Reading a minibinder interface on a hemerythrin-like protein

The surface this binder covers is made almost entirely of helices, with a little loop at its margins, and it presents a mixture of aliphatic, aromatic and charged side chains. It belongs to a hemerythrin-like domain-containing protein from Magnetospirillum. The binder is a minibinder of 94 residues. Every complex described here is a computed model, and every binding outcome is a prediction drawn from such models.

Target sequence: MLVTWNDDYTLGYRVVDDGHALVIDAINRLNRANSRAHRDGEVAGLLPLLENRLTQQFAEEESFLRLLGSHNQDEHIFEHQHLLSVLSHLRLLFGRGEDVAGALMLNLVCYLVSHLRGTDWDEYGGAGTRRAA

Starting binder: DVIDLLAKLLNKLGYRPVFFFDYDDDDDDTIYAFAVKDDGDTILPFVFDVKTRTITIVEDLSTFLEIISKDKKLDDIAKRFIEKNLRALVELLR

In silico complex, binder last:
């Protein structure tokens, strides 16, 4: 499955949009890897990159949500922590020699659909979205 | 460590785990997992009891949603998250 960057994934907030671009690029790199050796090479680069960049990105986003007084801060934090936990576990399994590229790609696409297009869109979306108190 | 044990058990059953929900690190006795059969086209939820090391395979969505609705250790955020991700994974593999 190939995910193309487009306006559906852009919310107009730099801190959030940088995270979207990172996840989309990772999905596309995994999708283009057609052999076990190619998948292993991509995973070896992507897992530490995603862990490092998303840890920093999530901290910035969470600070931004605190400044906005977001009612959904706890849900954002929960979903962020879960993705980092998944990445940590996949890194462990990868270190054992497991082929985790499929699981990594599925988790990133699931995160993209359920969090980036769902939770972040509800929080930051431009389509007149309101937050109920 | 517990996630590694669960992954090994699922592999022996012919499944590749794709999603683990470890509610917290504070002695939670239950881990929820989603795994794909080795043939690659069926995803099933699993309930793992850490203390008894028992894996329960849940064969339909409504039964799984009933199980998580009754888990008093899961708050509403966790229940919504588990349901949302199961539905997304099912749709992605269709």
């Amino acid at each position: 499955m190939l995910v193309t960057w487009n306006d559906d994934y852009t919310l107009g907030y730099r801190v959030v949009d940088d995270g979207h671009a990172l996840v989309i690029d990772a999905i596309n790199r995994l999708n283009r890897a057609n052999s076990r050796a190619h998948r292993d090479g991509e995973v070896a680069g992507l897992l530490p990159l995603l862990e490092n960049r998303l840890t920093q990105q999530f901290a910035e986003e969470e600070s931004f949500l605190r400044l906005l007084g977001s009612h959904n801060q706890d849900e954002h934090i929960f979903e962020h922590q879960h993705l980092l936990s998944v990445l940590s576990h996949l890194r462990l399994l990868f270190g054992r020699g497991e082929d985790v590229a499929g699981a990594l790609m599925l988790n990133l696409v699931c995160y993209l659909v359920s969090h980036l297009r769902g939770t972040d869109w509800d929080e930051y979306g431009g389509a007149g979205t309101r937050r109920a108190a | 460590d517990v996630i590694d044990l669960l992954a090994k058990l699922l592999n022996k059953l012919g499944y590749r785990p794709v999603f683990f929900f470890d509610y917290d690190d504070d002695d939670d006795d239950t881990i929820y997992a989603f795994a794909v059969k080795d043939d690659g086209d069926t995803i099933l939820p699993f309930v793992f009891d850490v203390k008894t090391r028992t894996i329960t395979i849940v064969e339909d969505l409504s039964t799984f949603l009933e199980i998580i609705s009754k888990d008093k250790k899961l708050d509403d955020i966790a229940k919504r998250f588990i349901e949302k991700n199961l539905r997304a994974l099912v749709e992605l593999l269709r």

The starting binder has no reliably modelled position on the target. Each step alters the running best and is judged against it.

Step 1 makes two substitutions, F19V in the binder's first strand and L92Y in its third helix, and the pair is predicted to be beneficial. The binder now takes a definite position, with Y92 resting against target M1, L106 and V109, and V19 just grazing target H82, V86 and N107. The smaller strand residue may let the surfaces approach, or the tyrosine may add useful packing, but their effects cannot be separated. Both substitutions enter the running best.

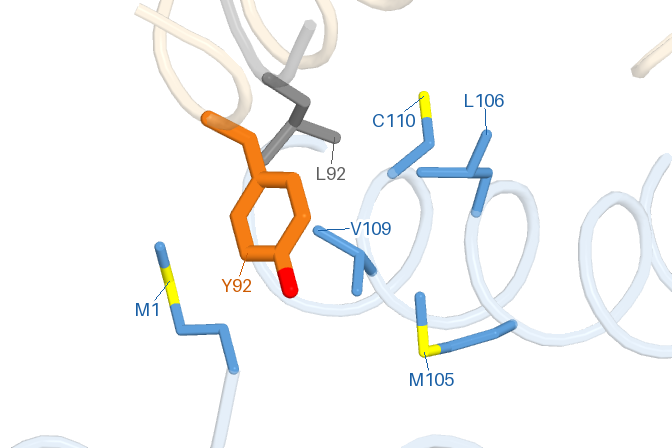
L92Y beside target M1, L106 and V109, with the old side chain gray, the new one orange and target residues blue. Throughout, dashed lines are the polar contacts of just the one model drawn; some don't hold up in repeat predictions, and the text doesn't count them.

Step 2, I77V in the third helix, is predicted to be deleterious. In the running best, I77 lies against target D74 and F78, whereas the valine variant cannot be placed with confidence. Valine is shorter by just one carbon, which suggests that reach toward the target's aromatic ring matters here. I77 stays.

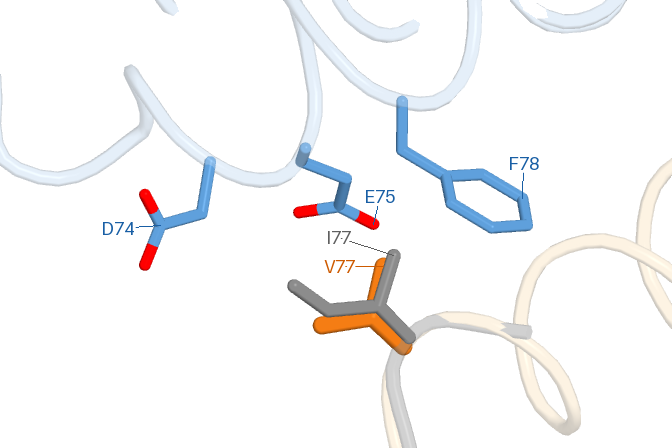
I77V with target D74, E75 and F78.

Step 3 puts V18L into the first strand, and the predicted effect is deleterious. V18 contacts target L106, and its backbone forms a hydrogen bond to target N107. With leucine, the arrangement of the complex becomes uncertain. Valine branches close to the backbone and suits strands, so it may hold this segment in a better shape for pairing. It is retained.

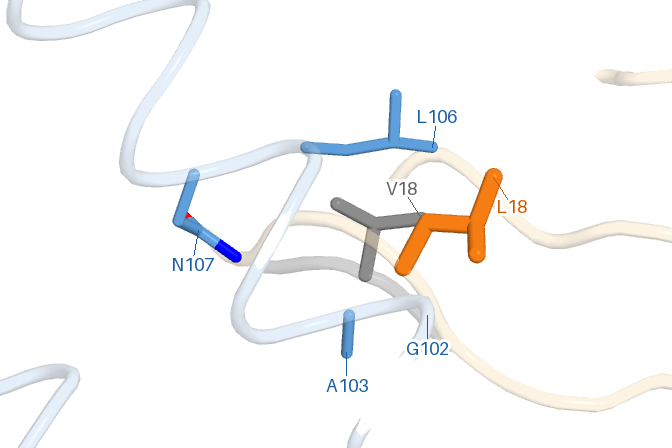
V18L near target A103, L106 and N107.

In step 4, L89G in the third helix is predicted to be deleterious. L89 fits against target L106 and C110, and the glycine variant has no dependable placement. Glycine removes the nonpolar side chain and also tends to loosen a helix, so either effect could be responsible. The running best keeps L89.

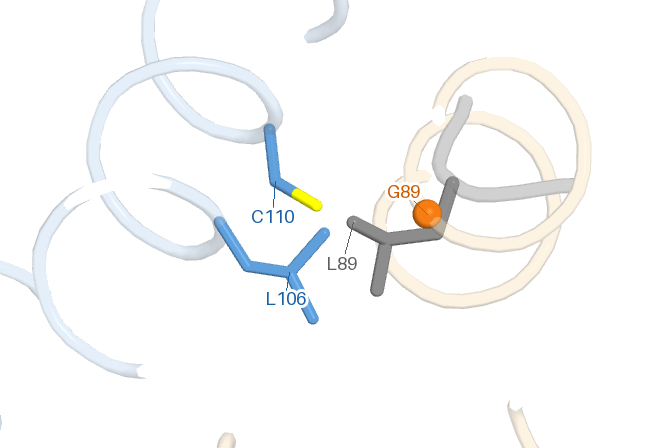
L89G opposite target L106 and C110.

Step 5 combines F21H in the first strand with K84Y in the third helix, a pair predicted to be strongly deleterious. F21 had leaned on target H82. K84 had formed salt bridges with target E75 and E79, touched S114 and hydrogen-bonded to T119. The variant finds no clear position. Tyrosine cannot supply the charge that complements the glutamates, but histidine also makes position 21 more polar, and either may contribute. Neither is kept.

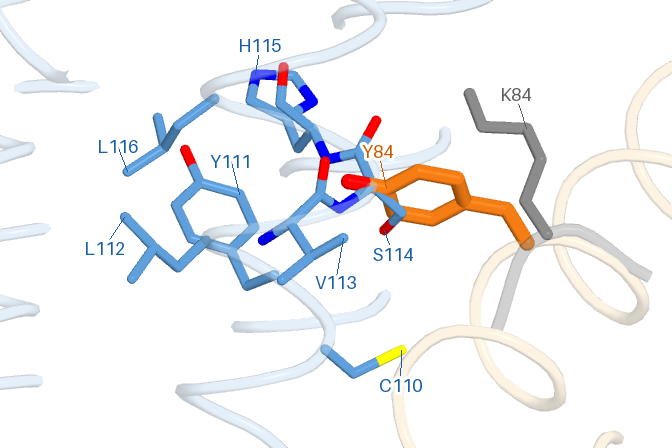
K84Y, laid onto the earlier design's pose, with the target stretch from C110 to L116.

Step 6 pairs I77L with K84T, both in the third helix, and is predicted to be strongly deleterious. The contacts of I77 with target D74 and F78, and the salt bridges of K84, give way to an unresolved interface. Threonine is short, uncharged and a modest helix former, while leucine keeps the volume of isoleucine in a different shape. Lost charge is a plausible cause, though not an isolated one. The pair is discarded.

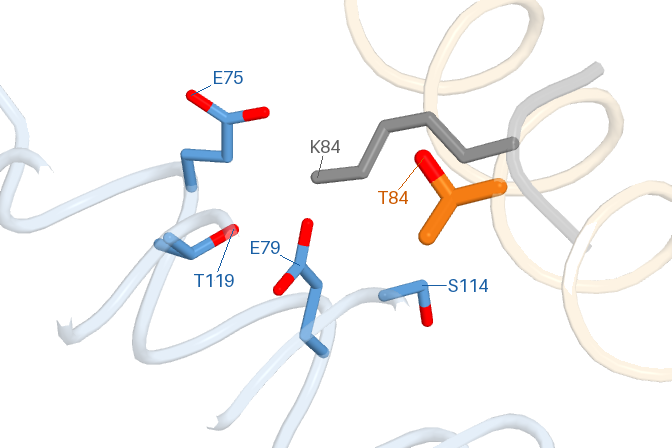
K84T, overlaid on the earlier design's pose, with target E75, E79, S114 and T119.

Step 7 introduces I67F in the second helix, which is predicted to be deleterious. Neither side chain keeps up contact with the target. Elsewhere, the backbone of binder F20 gains a hydrogen bond to target H82, so the contacts do not explain the decline. An added hydrogen bond need not mean a better design, and I67 remains.

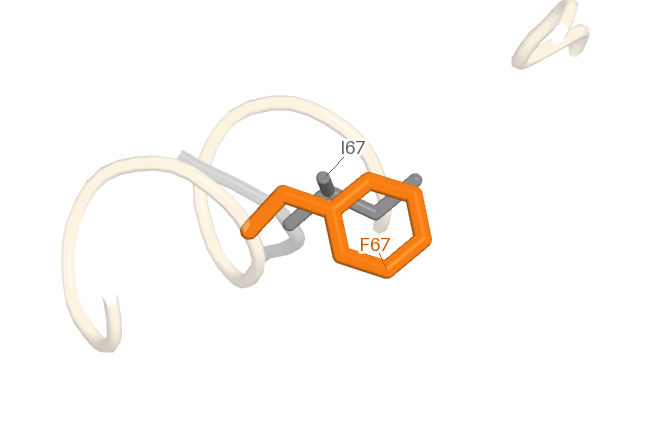
I67F, with no target residue close enough to be drawn.

For step 8, I77M and K84L in the third helix, the prediction is strongly deleterious. Isoleucine had met target D74 and F78, and lysine had paired with target E75 and E79, but the variant has no trustworthy docking position. Methionine and leucine both suit helices, so poor helix formation is an unlikely explanation. A nonpolar residue facing the glutamates, or an altered fit at target F78, seems more likely. Both substitutions are dropped.

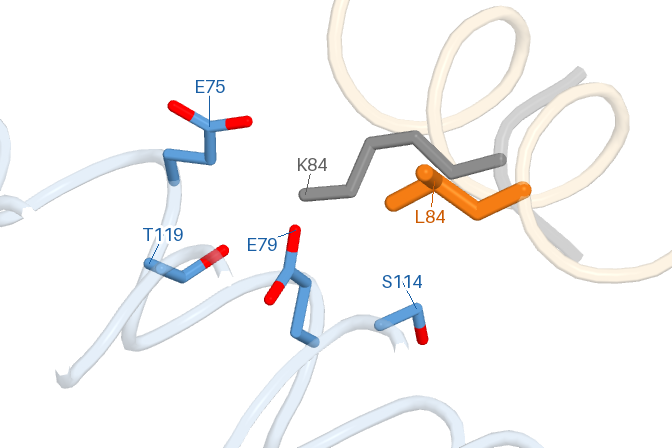
K84L, placed on the earlier design's pose, near target E75, E79, S114 and T119.

Step 9, N11S in the first helix, is predicted to be deleterious. At this stage neither asparagine nor serine touches the target consistently. However, binder V18 loses both its packing against target L106 and its backbone hydrogen bond to N107. The effect is therefore probably indirect, perhaps through a shift in how the strand is presented. N11 is kept.

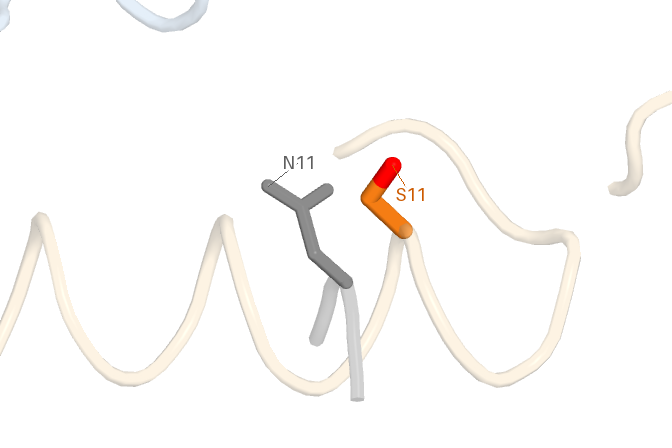
N11S, with the old binder laid onto the new pose and no target residue near enough to draw.

Step 10 joins F21R in the first strand to R80A in the third helix, and together they are predicted to be strongly deleterious. F21 had rested on target H82, while R80 only brushed target E75. The new complex is too uncertain to assign contacts. As in step 5, a more polar residue replaces the phenyl ring, which hints that nonpolar packing matters there, although a second substitution clouds both cases. The running best is unchanged.

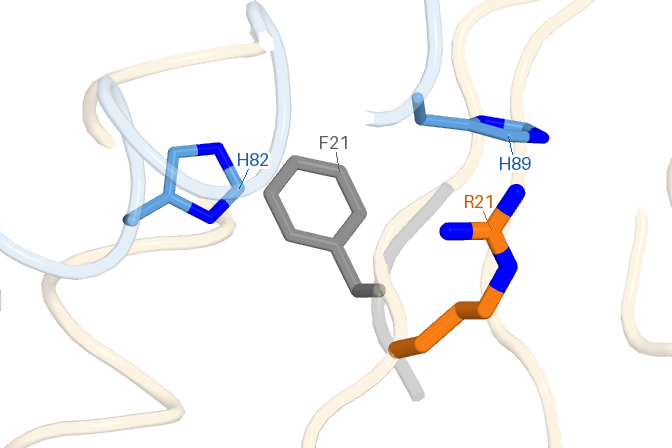
F21R, superimposed on the earlier design's pose, with target H82 and H89.

In step 11, F81Q in the third helix is predicted to be strongly deleterious. F81 sits against target F78, E79 and H82, and with glutamine the binder no longer settles into a defined position. Because this substitution comes alone, the loss belongs to position 81. A polar amide is presumably a poor partner for the faces of the target's rings, and it is not adopted.

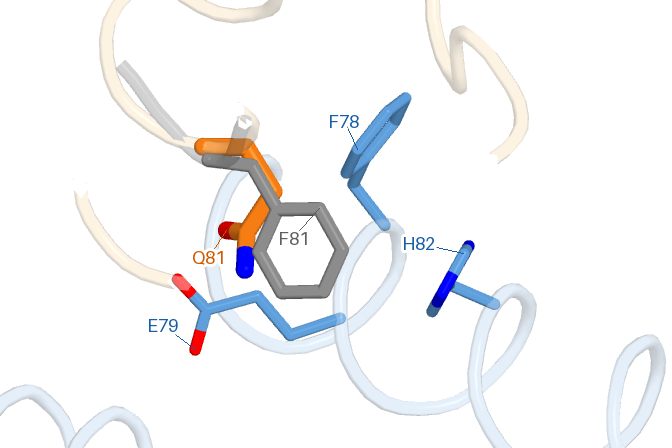
F81Q, laid onto the earlier design's pose, with target F78, E79 and H82.

Step 12 makes Y92E near the end of the third helix, with a predicted effect that is strongly deleterious. Tyrosine had covered target M1, L106 and V109, all nonpolar, and the glutamate variant lacks a convincing placement. Burying a carboxylate there would strip away its water without offering an opposite charge, a likely reason for the result. The running best stands.

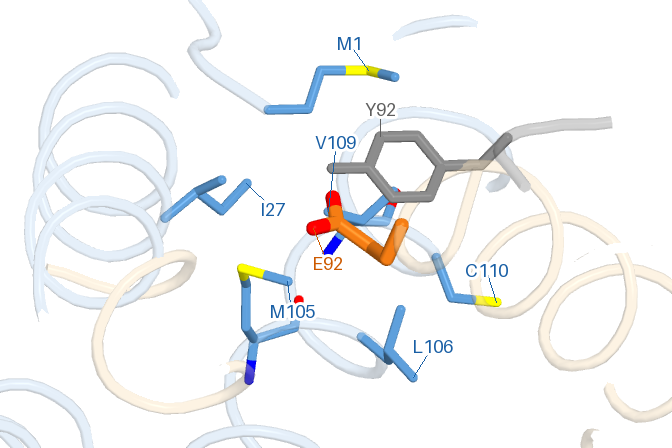
Y92E, overlaid on the earlier design's pose, with target residues including M1, L106 and V109.

Step 13 brings A78E and N85D into the third helix, and the combination is predicted to be strongly deleterious. Binder A78 had touched target F78, and binder N85 had touched target C110. No reliable complex emerges afterward. Both substitutions add negative charge to a helix that faces target glutamates, so repulsion is a reasonable guess, as is crowding where alanine had been. Neither goes forward.

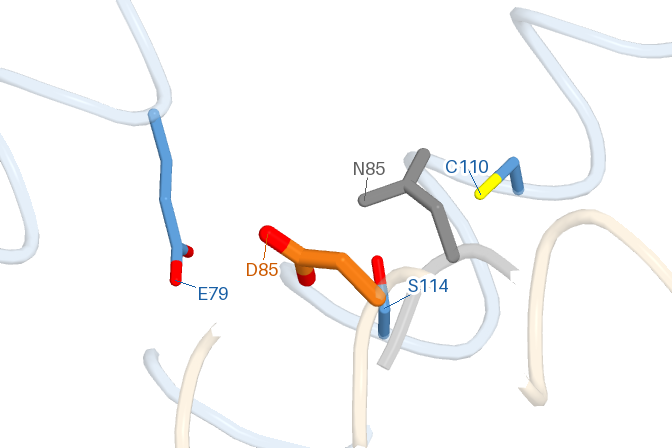
N85D, placed on the earlier design's pose, with target E79, C110 and S114.

Step 14 changes neighbors in the third helix, Y92D and L93W, and is predicted to be strongly deleterious. Y92 had lain on target M1, L106 and V109, with binder L93 only skimming L106. The variant's position is unresolved. Aspartate plausibly meets the same difficulty as glutamate in step 12, though the bulky tryptophan may add its own. Both are set aside.

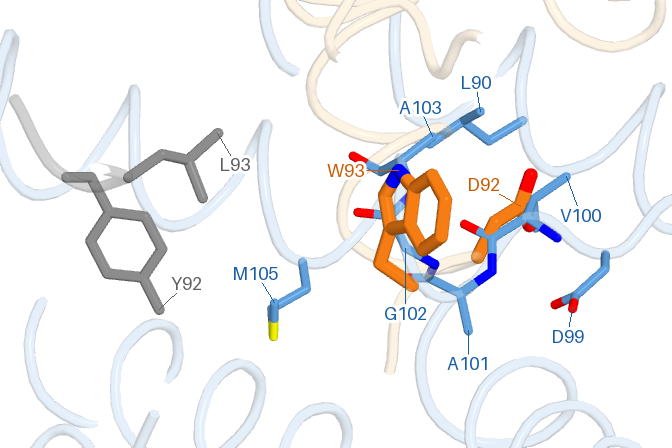
Y92D and L93W, laid onto the earlier design's pose, with target L90, D99 to A103, and M105.

Step 15 makes Y92V in the third helix, and it is predicted to be strongly beneficial. Where tyrosine spanned target M1, L106 and V109, valine rests on V109. Elsewhere, binder F20 now meets target L93 and binder L93 settles against target L106, while binder N85 and A88 lose their packing on target C110 and V113, respectively. A compact nonpolar residue may preserve the local chemistry while letting the rest of the binder seat better. V92 joins the running best.

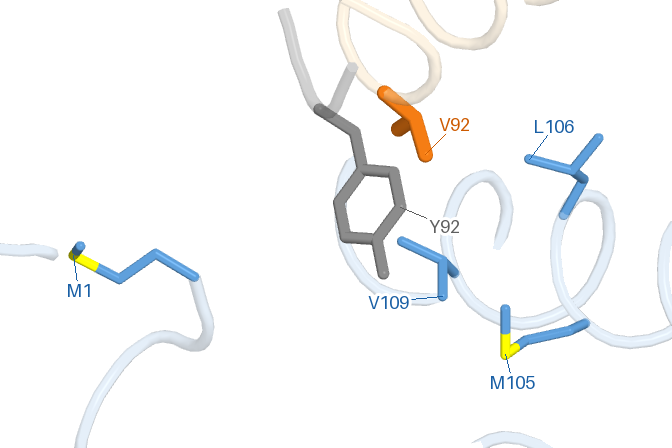
Y92V with target M1, M105, L106 and V109.

Step 16, K84Q in the third helix, is predicted to be strongly deleterious. Lysine had bridged to target E75 and E79, and the glutamine variant cannot be positioned reliably. Glutamine is fairly long and polar but has no charge. This lone substitution supports what steps 5, 6 and 8 could only suggest, that position 84 needs its positive charge. K84 stays.

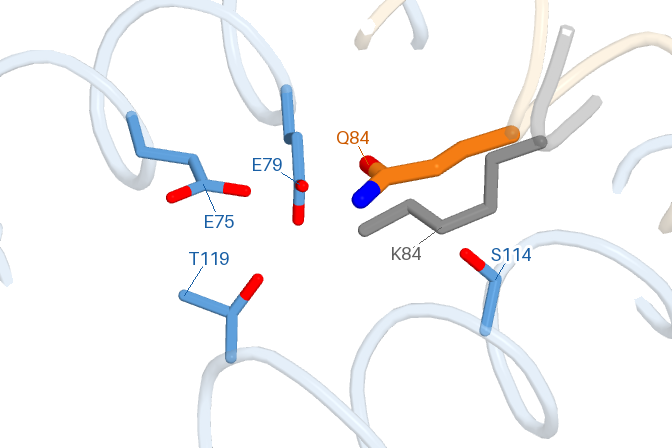
K84Q, superimposed on the earlier design's pose, with target E75, E79, S114 and T119.

In step 17, F81V in the third helix is predicted to be beneficial. Valine keeps the contacts with target F78 and H82 and gives up the one with E79. Nearby, target E75 gains packing from binder I77 and a salt bridge from binder R80. Read alongside F81Q, this suggests that position 81 needs nonpolar character more than a large ring, and that a smaller residue lets its neighbors approach. V81 is carried forward.

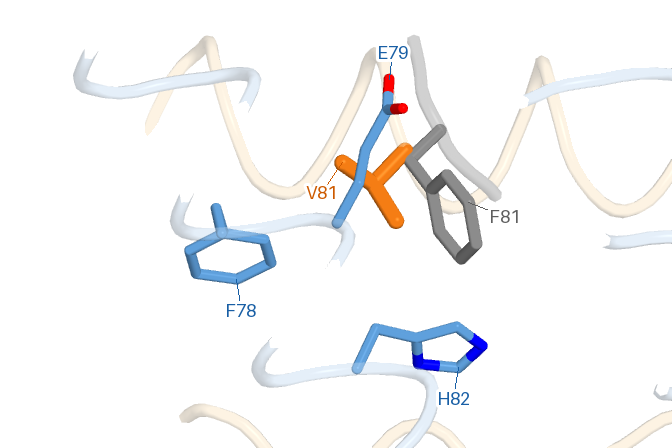
F81V with target F78, E79 and H82.

The overall best design is the one from step 17. It differs from the start by F19V, F81V and L92V, has a confidently modelled interface, and is predicted to be far better than the starting binder.

Final binder: DVIDLLAKLLNKLGYRPVVFFDYDDDDDDTIYAFAVKDDGDTILPFVFDVKTRTITIVEDLSTFLEIISKDKKLDDIAKRVIEKNLRALVEVLR

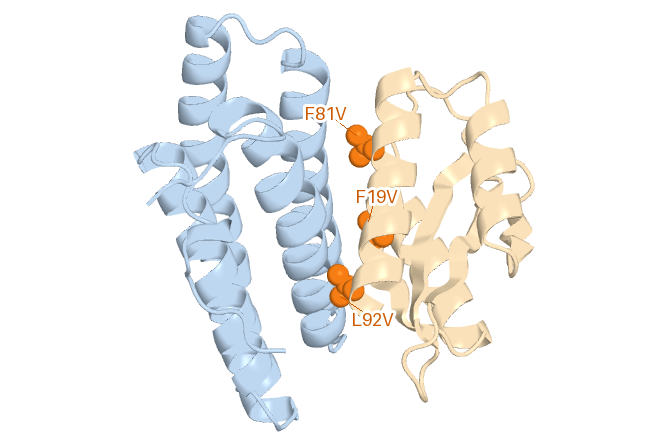
The whole final complex, with the target pale blue, the binder pale orange and side chains that differ from the start as orange spheres.

The predictions favor a binder whose third helix follows the changing chemistry of the target surface. Opposite the acidic patch they favor positive charge, above all at K84, which pairs with target E79 in the final model while binder R80 pairs with E75. Around target F78 they favor nonpolar residues of particular sizes: isoleucine at binder position 77 and valine at 81, with the small A78 alongside. Toward target L106, V109 and C110, they favor leucine at 89 and a compact valine at 92, accompanied by binder L93.

The first strand extends this interface, with V18 packing against target L106 and bonding through its backbone to N107, F20 lying on target H89 and L93, and F21 on target H82. The first helix reaches target R96 through D4 and N11. The predictions disfavor removing the charge at 84, placing an acid at 92 or a polar amide at 81, trimming 77 or 89, and exchanging V18 for leucine. At 81 and 92, they favor a small nonpolar side chain over an aromatic one, even though the larger residue itself touches more of the target.